An antibody Fv against a GFA family protein

The target, a GFA family protein from Alphaproteobacteria: MAEAHEGGCLCGRVRFRVTGPPIRTSVCHCAFCQRRTGSAFAVLPFFKAEAVEMTGAAPATYRHVSDESGRWLEVEFCPRCGANTGLRVERAPQGRVIAGGCFDDPGWFGVDRHIWTRSKLPWVALPADCVLEEKG

The starting Fv: VH: DVQLQESGPSLVKPSQTLSLTCSVTGDSITRNPFSWIRKFPGNRLEYMGYVDALGEAVYNPSLKSRISITRDTSKNQYYLDLNSVTTEDTATYYCANYALAYWGQGTLVTVSA VL: DIVLTQSPATLSVTPGNSVSLSCRASQSVGKELHWYQQKSHESPRLLIKAASTLASGIPSRFSGSGSGTDFTLSINSVETEDFGMYFCQQSYEDIYTFGGGTKLEIK

The predicted pose of the binder on its target:
Amino acid sequence: MAEAHEGGCLCGRVRFRVTGPPIRTSVCHCAFCQRRTGSAFAVLPFFKAEAVEMTGAAPATYRHVSDESGRWLEVEFCPRCGANTGLRVERAPQGRVIAGGCFDDPGWFGVDRHIWTRSKLPWVALPADCVLEEKG
Amino acid sequence: DVQLQESGPSLVKPSQTLSLTCSVTGDSITRNPFSWIRKFPGNRLEYMGYVDALGEAVYNPSLKSRISITRDTSKNQYYLDLNSVTTEDTATYYCANYALAYWGQGTLVTVSA
Amino acid sequence: DIVLTQSPATLSVTPGNSVSLSCRASQSVGKELHWYQQKSHESPRLLIKAASTLASGIPSRFSGSGSGTDFTLSINSVETEDFGMYFCQQSYEDIYTFGGGTKLEIK
């Protein structure tokens, strides 16, 4: 039986409901994710698009094109309160990333791997028993 | 499921303050924003404003000098105050969630001497 | 303010026939356009969200299309319970606006 999990931005303008677990959850330490979140890393549970229902207003978007790959990535955010709510990526157009901290109870999902650990901030400790990838 | 219910007086005199309460069940006013909407005679709908999940209100500019939307998180209720009413404020008043997917039943408020 | 203009104001139809209702926005609203039905003595009921997504519990004879400034609500094979008022609403701006409505009535 698939369980539903809800969340949203700070002001509640952007809200969502997901059904079932993420396909995978990555913690990304790359410099782009550090800059875009203003944090040490980004927590990226990835869902099939059909598992995600927007129950509030649509988020605003900012499209970034990677200098390295030439692929686009769309940052989703609440235009009223600024909270980063998710991502969409060219490589997986049938999928959707929900920013992990936006869930009402973010403890329900686990982390499968840490990526771009080569760019990890020096004071962040990595778990001993998780998949670690120095690049992507 | 989310349910909303308006309550308050059905008759208000001109120059007084129209005050309504919306009681919310099945959802939290600290997680989602909630709205006030009114429908005038002649089927015109007007979005009046909302209170967000942090308690900050946003108002239709046409009403901004007269309207206040507040809440009581301990009761899971939010409120509409509309000051200095005239007969032009006669309408059916609805509370609804921000996405306008769930509406109260509506309450007719008549402004008359 | 974003003005939503609905046409026609009244649409008379024989049950079983199909109809389309128009909503035009004074500026682009992207896909942030929603459709509601309101029957006498009832609250508005969400039919279509984000231009084309059928709301939960709404019959598949309803569909929506459009983006930017021009939007259409279609009802395939109108049933007697479909008569009433239909409104469009934009959520592109923080303060929503509604169209003036289309009355769907029996011919």

The site centred on the target's Leu10–Arg13 loop and neighbouring Arg15, flanked by Arg80, Asp104 and the stretch from Glu53 to Ala58. Antibody residues are marked HC (heavy chain) or LC (light chain) and numbered sequentially along each chain; unmarked residues belong to the target. All structures and binding effects came from computation rather than experiment. The starting Fv served as the first lead.

1. Alanine in place of LC Lys49 was predicted to weaken binding greatly. This framework lysine had formed a salt bridge with Glu53, which a methyl group could neither reach nor complement in charge. The mutant had no reliable bound structure, so that explanation remained an inference.

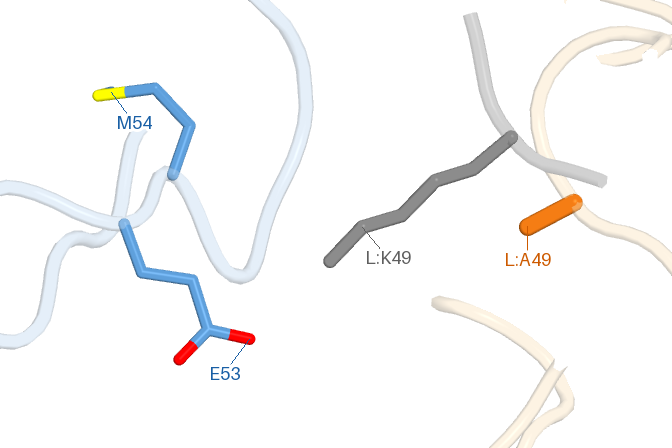
Alanine in place of LC Lys49 near Glu53 and Met54, with the old side chain gray, the new one orange and target residues blue. Dashes in these pictures mark polar contacts in a single prediction; some don't hold up in repeat predictions, and the text doesn't count them.

2. Tyrosine in place of HC Asp52, with tryptophan in place of LC Asp94, sharply weakened predicted binding. HC Asp52 in CDR-H2 had rested against Cys11 and paired with Arg80, while LC Asp94 in CDR-L3 had bridged Arg13 and Arg80. No dependable docking emerged, plausibly because two bulky neutral rings left these arginines without their acidic partners.

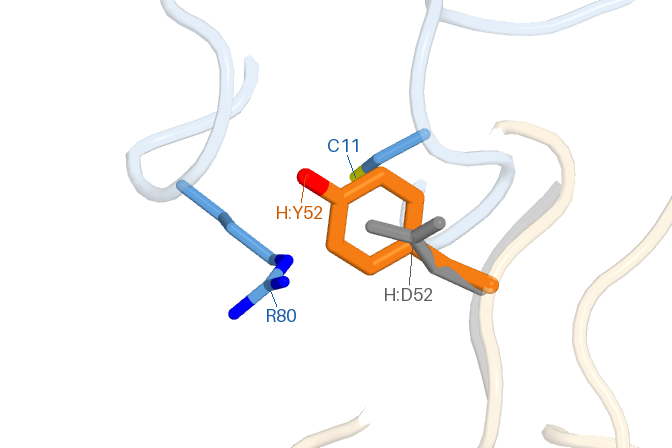
Tyrosine in place of HC Asp52, laid onto the earlier design's pose, with Cys11 and Arg80.

3. Tryptophan in place of LC Asp94, alone, was also predicted to weaken binding severely. This replacement thus sufficed to leave the complex ill-defined. An indole can stack on arginine, but it apparently could not stand in for a compact carboxylate serving both Arg13 and Arg80.

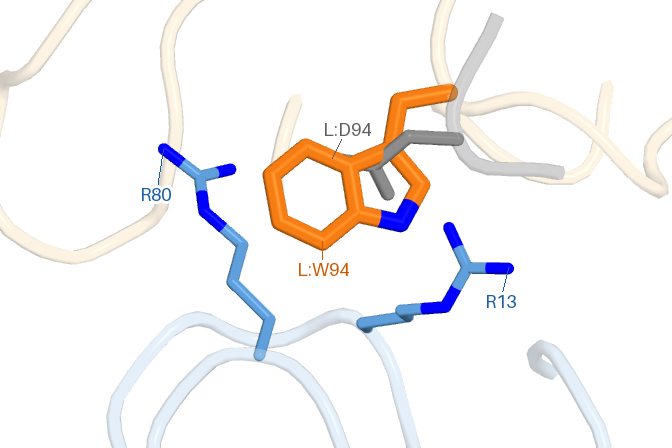
Tryptophan in place of LC Asp94, with Arg13 and Arg80.

4. Glutamine in place of HC Glu56 and isoleucine in place of HC Tyr98 together caused a large predicted weakening. The glutamate had only grazed Arg80, whereas the CDR-H3 tyrosine had lain against Arg13. Losing its flat ring was a plausible cause, but the mutant's placement was uncertain and the two effects could not be separated.

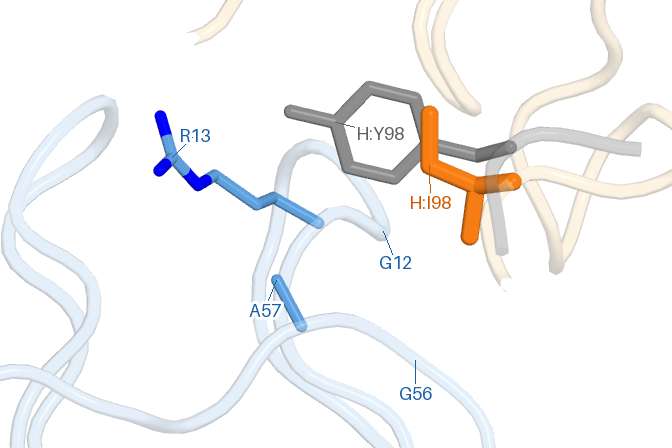
Isoleucine in place of HC Tyr98, with Gly12, Arg13, Gly56 and Ala57.

5. With glutamate in place of HC Asp52 and isoleucine in place of HC Leu54, binding was predicted to weaken greatly. The first replacement kept the charge facing Arg80 but lengthened the side chain; the second moved the branch point of a residue that had covered Leu10 and Cys11. No convincing complex formed in the model, suggesting that shape mattered at one or both positions.

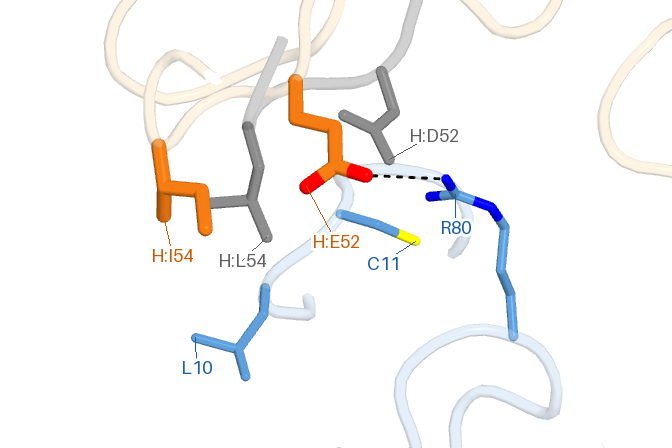
Glutamate in place of HC Asp52 and isoleucine in place of HC Leu54, with Leu10, Cys11 and Arg80.

6. Leucine in place of HC Arg31 was predicted to make binding much weaker. This CDR-H1 arginine had leaned on Asp104 and formed a salt bridge with it. Leucine's contacts could not be established, but a shorter hydrocarbon would be a poor neighbour for a carboxylate.

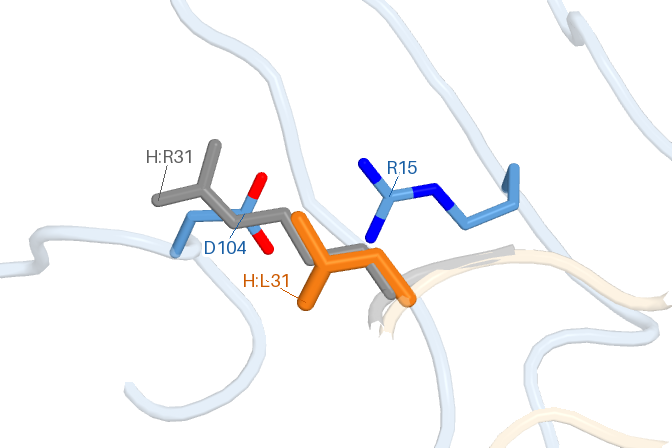
Leucine in place of HC Arg31, with Arg15 and Asp104.

7. Proline in place of HC Asp52, combined with glycine in place of LC Lys49, weakened predicted binding drastically. The pair removed the charged partners of Arg80 and Glu53, and the mutant found no settled position. Either loss could have contributed, as could proline's constraint on the CDR-H2 backbone.

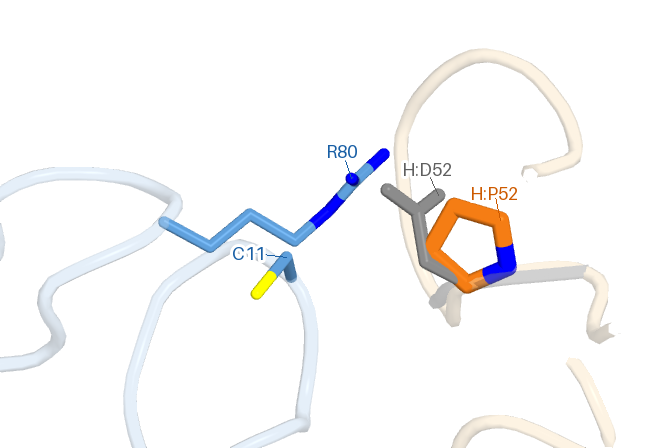
Proline in place of HC Asp52, laid onto the earlier design's pose, with Cys11 and Arg80.

8. For phenylalanine in place of HC Asp52, the prediction was far weaker binding. Although no trustworthy structure resulted, this mutant isolated the position. Together with the tyrosine, glutamate and proline mutants, it suggested that the space by Cys11 and Arg80 suited a short acidic residue.

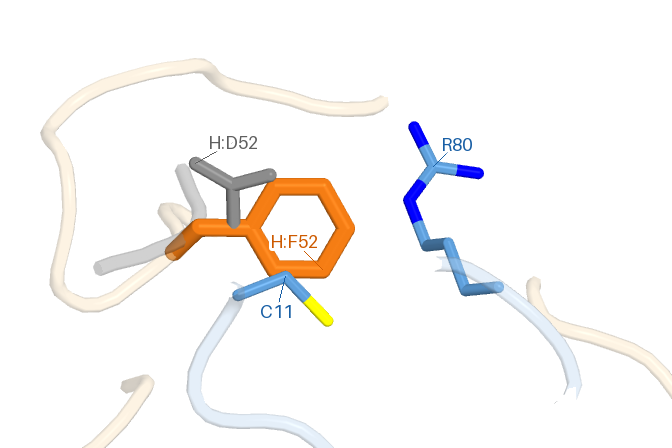
Phenylalanine in place of HC Asp52, with Cys11 and Arg80.

9. Tryptophan in place of HC Arg31 was predicted to weaken binding heavily. Like leucine, it left the binding geometry unresolved. Extra hydrophobic surface seemingly could not substitute for a long, flexible, positive side chain beside Asp104.

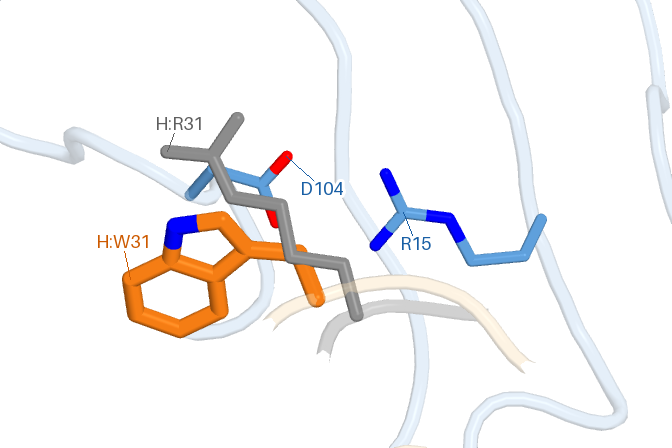
Tryptophan in place of HC Arg31, with Arg15 and Asp104.

10. Alanine in place of HC Pro33 was predicted to strengthen binding, and this mutant became the current lead. The CDR-H1 proline had pressed on Gly12, whereas alanine only brushed Cys11 and Gly12. Elsewhere, HC Tyr50 settled against Arg13 and HC Ala99 against Gly56, although HC Asp27 approached the like-charged Glu6. Removing the rigid ring may have let the surrounding loops seat better.

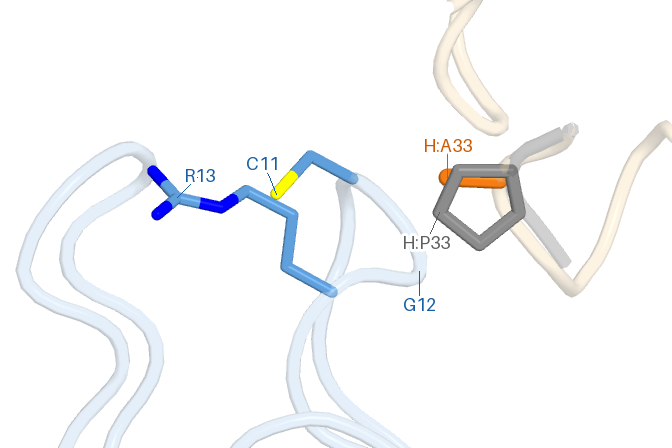
Alanine in place of HC Pro33, with Cys11, Gly12 and Arg13.

11. Histidine in place of HC Tyr98 weakened predicted binding relative to the current lead. Tyrosine had hydrogen-bonded to Arg13 and packed against both Arg13 and Ala57. Histidine kept only the packing on Arg13, and HC Tyr50 lost its own packing there. The smaller, more polar ring probably filled this space less well.

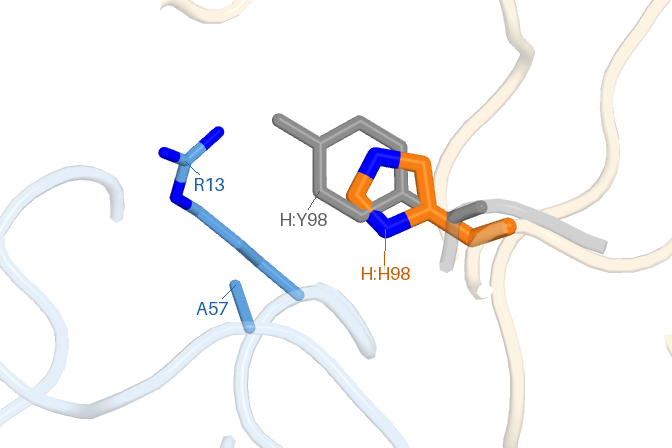
Histidine in place of HC Tyr98, with Arg13 and Ala57.

12. Phenylalanine in place of HC Tyr98, with tyrosine in place of HC Ala101, was predicted to strengthen binding, and both were carried forward. Phenylalanine gave up the hydrogen bond but still spanned Arg13 and Ala57, suggesting that the ring mattered more than the hydroxyl. HC Tyr101 lightly touched Thr55, where alanine had made no lasting contact. HC Ala33 gained a backbone-to-backbone hydrogen bond with Gly12, HC Asn97 bonded to the Thr55 backbone, and LC Asp94 regained a salt bridge with Arg80. Meanwhile, the bridges from HC Asp52 to Arg80 and LC Lys49 to Glu53 disappeared. Neither replacement could be credited alone.

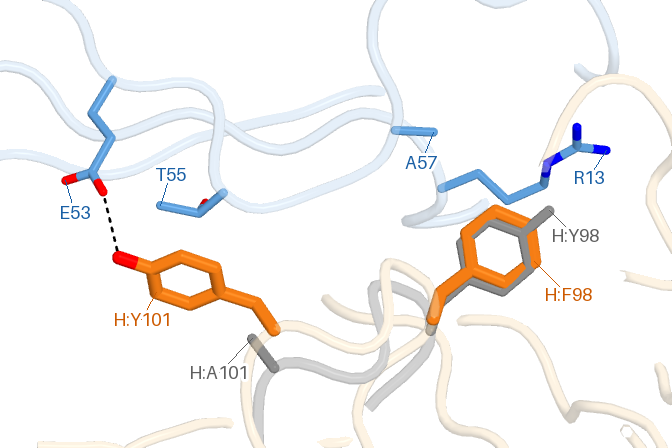
Phenylalanine in place of HC Tyr98 and tyrosine in place of HC Ala101, with Arg13, Glu53, Thr55 and Ala57.

13. Glycine in place of HC Ala99 strengthened predicted binding further and joined the current lead. Alanine had sat against Gly56, while glycine merely skimmed Thr55, Gly56 and Ala57. New packing appeared between HC Ala33 and Arg13, HC Leu54 and Cys11, and HC Tyr101 and Glu53, though HC Arg31 lost its salt bridge with Asp104. Removing the methyl group perhaps allowed CDR-H3 to adjust and the interface to close more snugly.

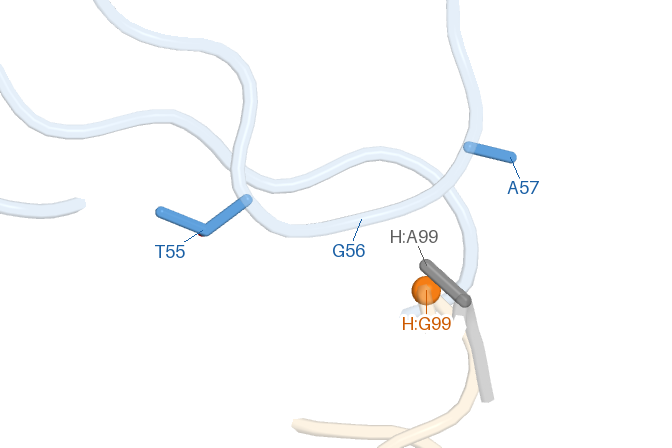
Glycine in place of HC Ala99, with Thr55, Gly56 and Ala57.

14. Glycine in place of HC Tyr50 and serine in place of HC Tyr101 were predicted to weaken binding greatly. HC Tyr50 had packed on Arg13 and hydrogen-bonded to it and Arg80; glycine made no persistent contact. HC Tyr101 had bonded to Glu53 and covered Glu53 and Thr55; serine scarcely reached Thr55. HC Ala33 also lost its packing on Arg13, and HC Asp27 moved away from both its salt-bridge partner Arg15 and the like-charged Asp104. Removing two rings probably hollowed out the interface, with each one's share unknown.

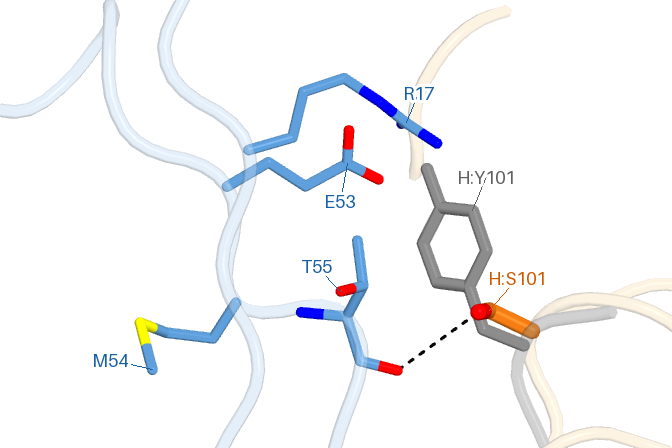
Serine in place of HC Tyr101, with Arg17, Glu53, Met54 and Thr55.

15. Serine in place of HC Tyr50, paired with leucine in place of HC Ala53, gave much weaker predicted binding. HC Ala53 had nestled against Cys11, their backbones hydrogen-bonded. Leucine may have crowded that approach, and serine was probably too short to reach Arg13 and Arg80, but no credible bound model was available to distinguish these causes.

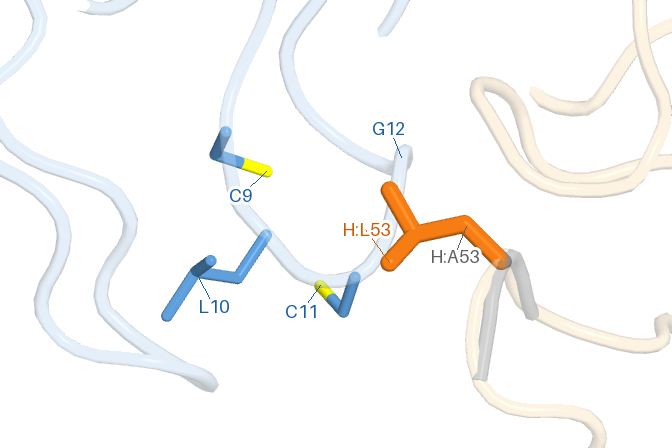
Leucine in place of HC Ala53, laid onto the earlier design's pose, with Cys9, Leu10, Cys11 and Gly12.

16. Aspartate in place of HC Glu56 left predicted binding essentially unchanged and was not adopted. Neither acid made sustained contact with the target, which likely explained the tolerance. HC Tyr50 lost its packing on Arg13 without evident cost, a point the contacts did not explain.

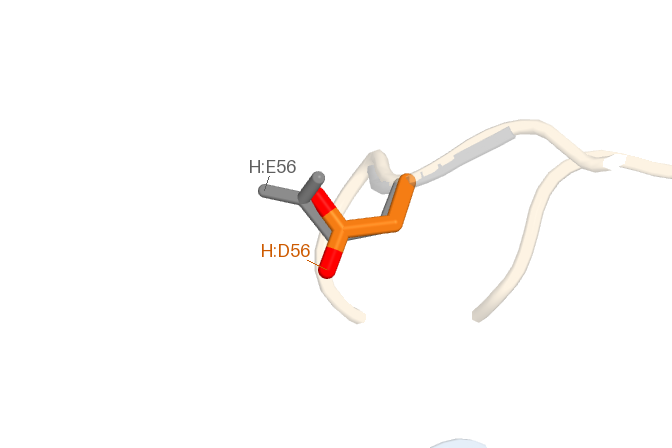
Aspartate in place of HC Glu56, with no target residue close enough to be drawn.

17. With glycine in place of HC Asn32, predicted binding stayed about level, and the current lead was kept. Asparagine had hydrogen-bonded to Arg15 and lain against it, whereas glycine only grazed Gly12 and Arg15. HC Leu54 lost its packing on Cys11, while HC Asp1 gained a salt bridge with Arg17 that may have offset these losses.

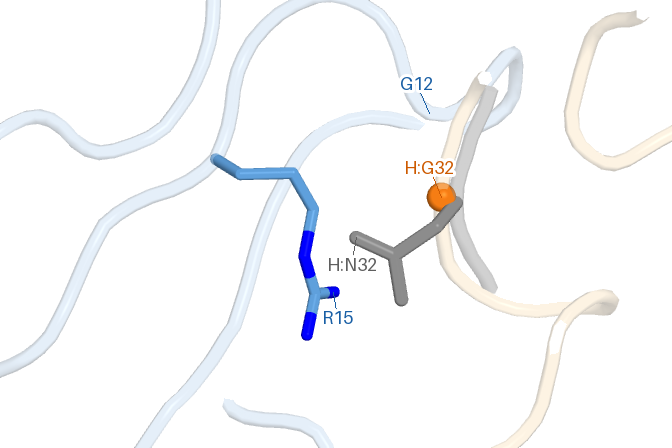
Glycine in place of HC Asn32, with Gly12 and Arg15.

The best design was mutant 13, carrying HC Ala33, HC Phe98, HC Gly99 and HC Tyr101. It was predicted to bind far more strongly than the starting Fv, with moderate confidence in the modelled interface.

Its sequence: VH: DVQLQESGPSLVKPSQTLSLTCSVTGDSITRNAFSWIRKFPGNRLEYMGYVDALGEAVYNPSLKSRISITRDTSKNQYYLDLNSVTTEDTATYYCANFGLYYWGQGTLVTVSA VL: DIVLTQSPATLSVTPGNSVSLSCRASQSVGKELHWYQQKSHESPRLLIKAASTLASGIPSRFSGSGSGTDFTLSINSVETEDFGMYFCQQSYEDIYTFGGGTKLEIK

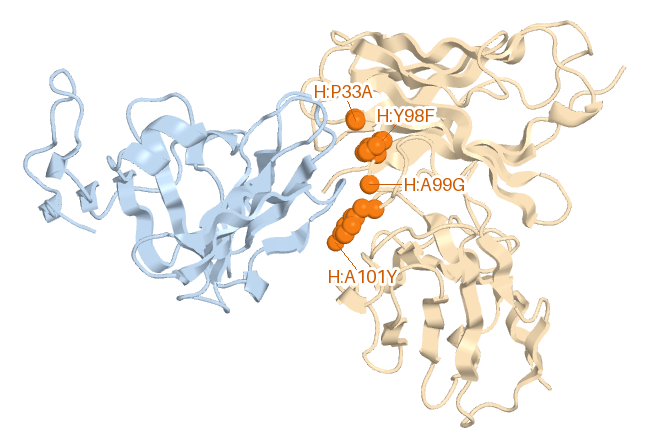
The final complex, with the target pale blue, the Fv pale orange and side chains that differ from the start as orange spheres.

For this target, the predictions favoured small residues where the backbones approached each other: HC Ala33 at Gly12, HC Gly99 beside Thr55–Ala57 and, less certainly, HC Ala53 at Cys11. Around these they favoured six-membered aromatic rings, with HC Phe98 across Arg13 and Ala57, HC Tyr50 at Arg13 and Arg80, and HC Tyr101 over Glu53 and Thr55. The evidence for these two tyrosines came only from paired replacements.

The predictions also favoured keeping HC Arg31, HC Asp52, LC Lys49 and LC Asp94. Only LC Asp94 retained a salt bridge in the final model, with Arg13, so the others' value may have lain partly in fit: HC Arg31 against Asp104, HC Asp52 against Cys11, and LC Lys49 against Met54 and the Gly56 backbone. HC positions 32 and 56 each tolerated a smaller residue. The changes to avoid, on these predictions, were trading those four charged residues for hydrophobic ones, shrinking the aromatic rings, and adding bulk beside Cys11 and Gly12.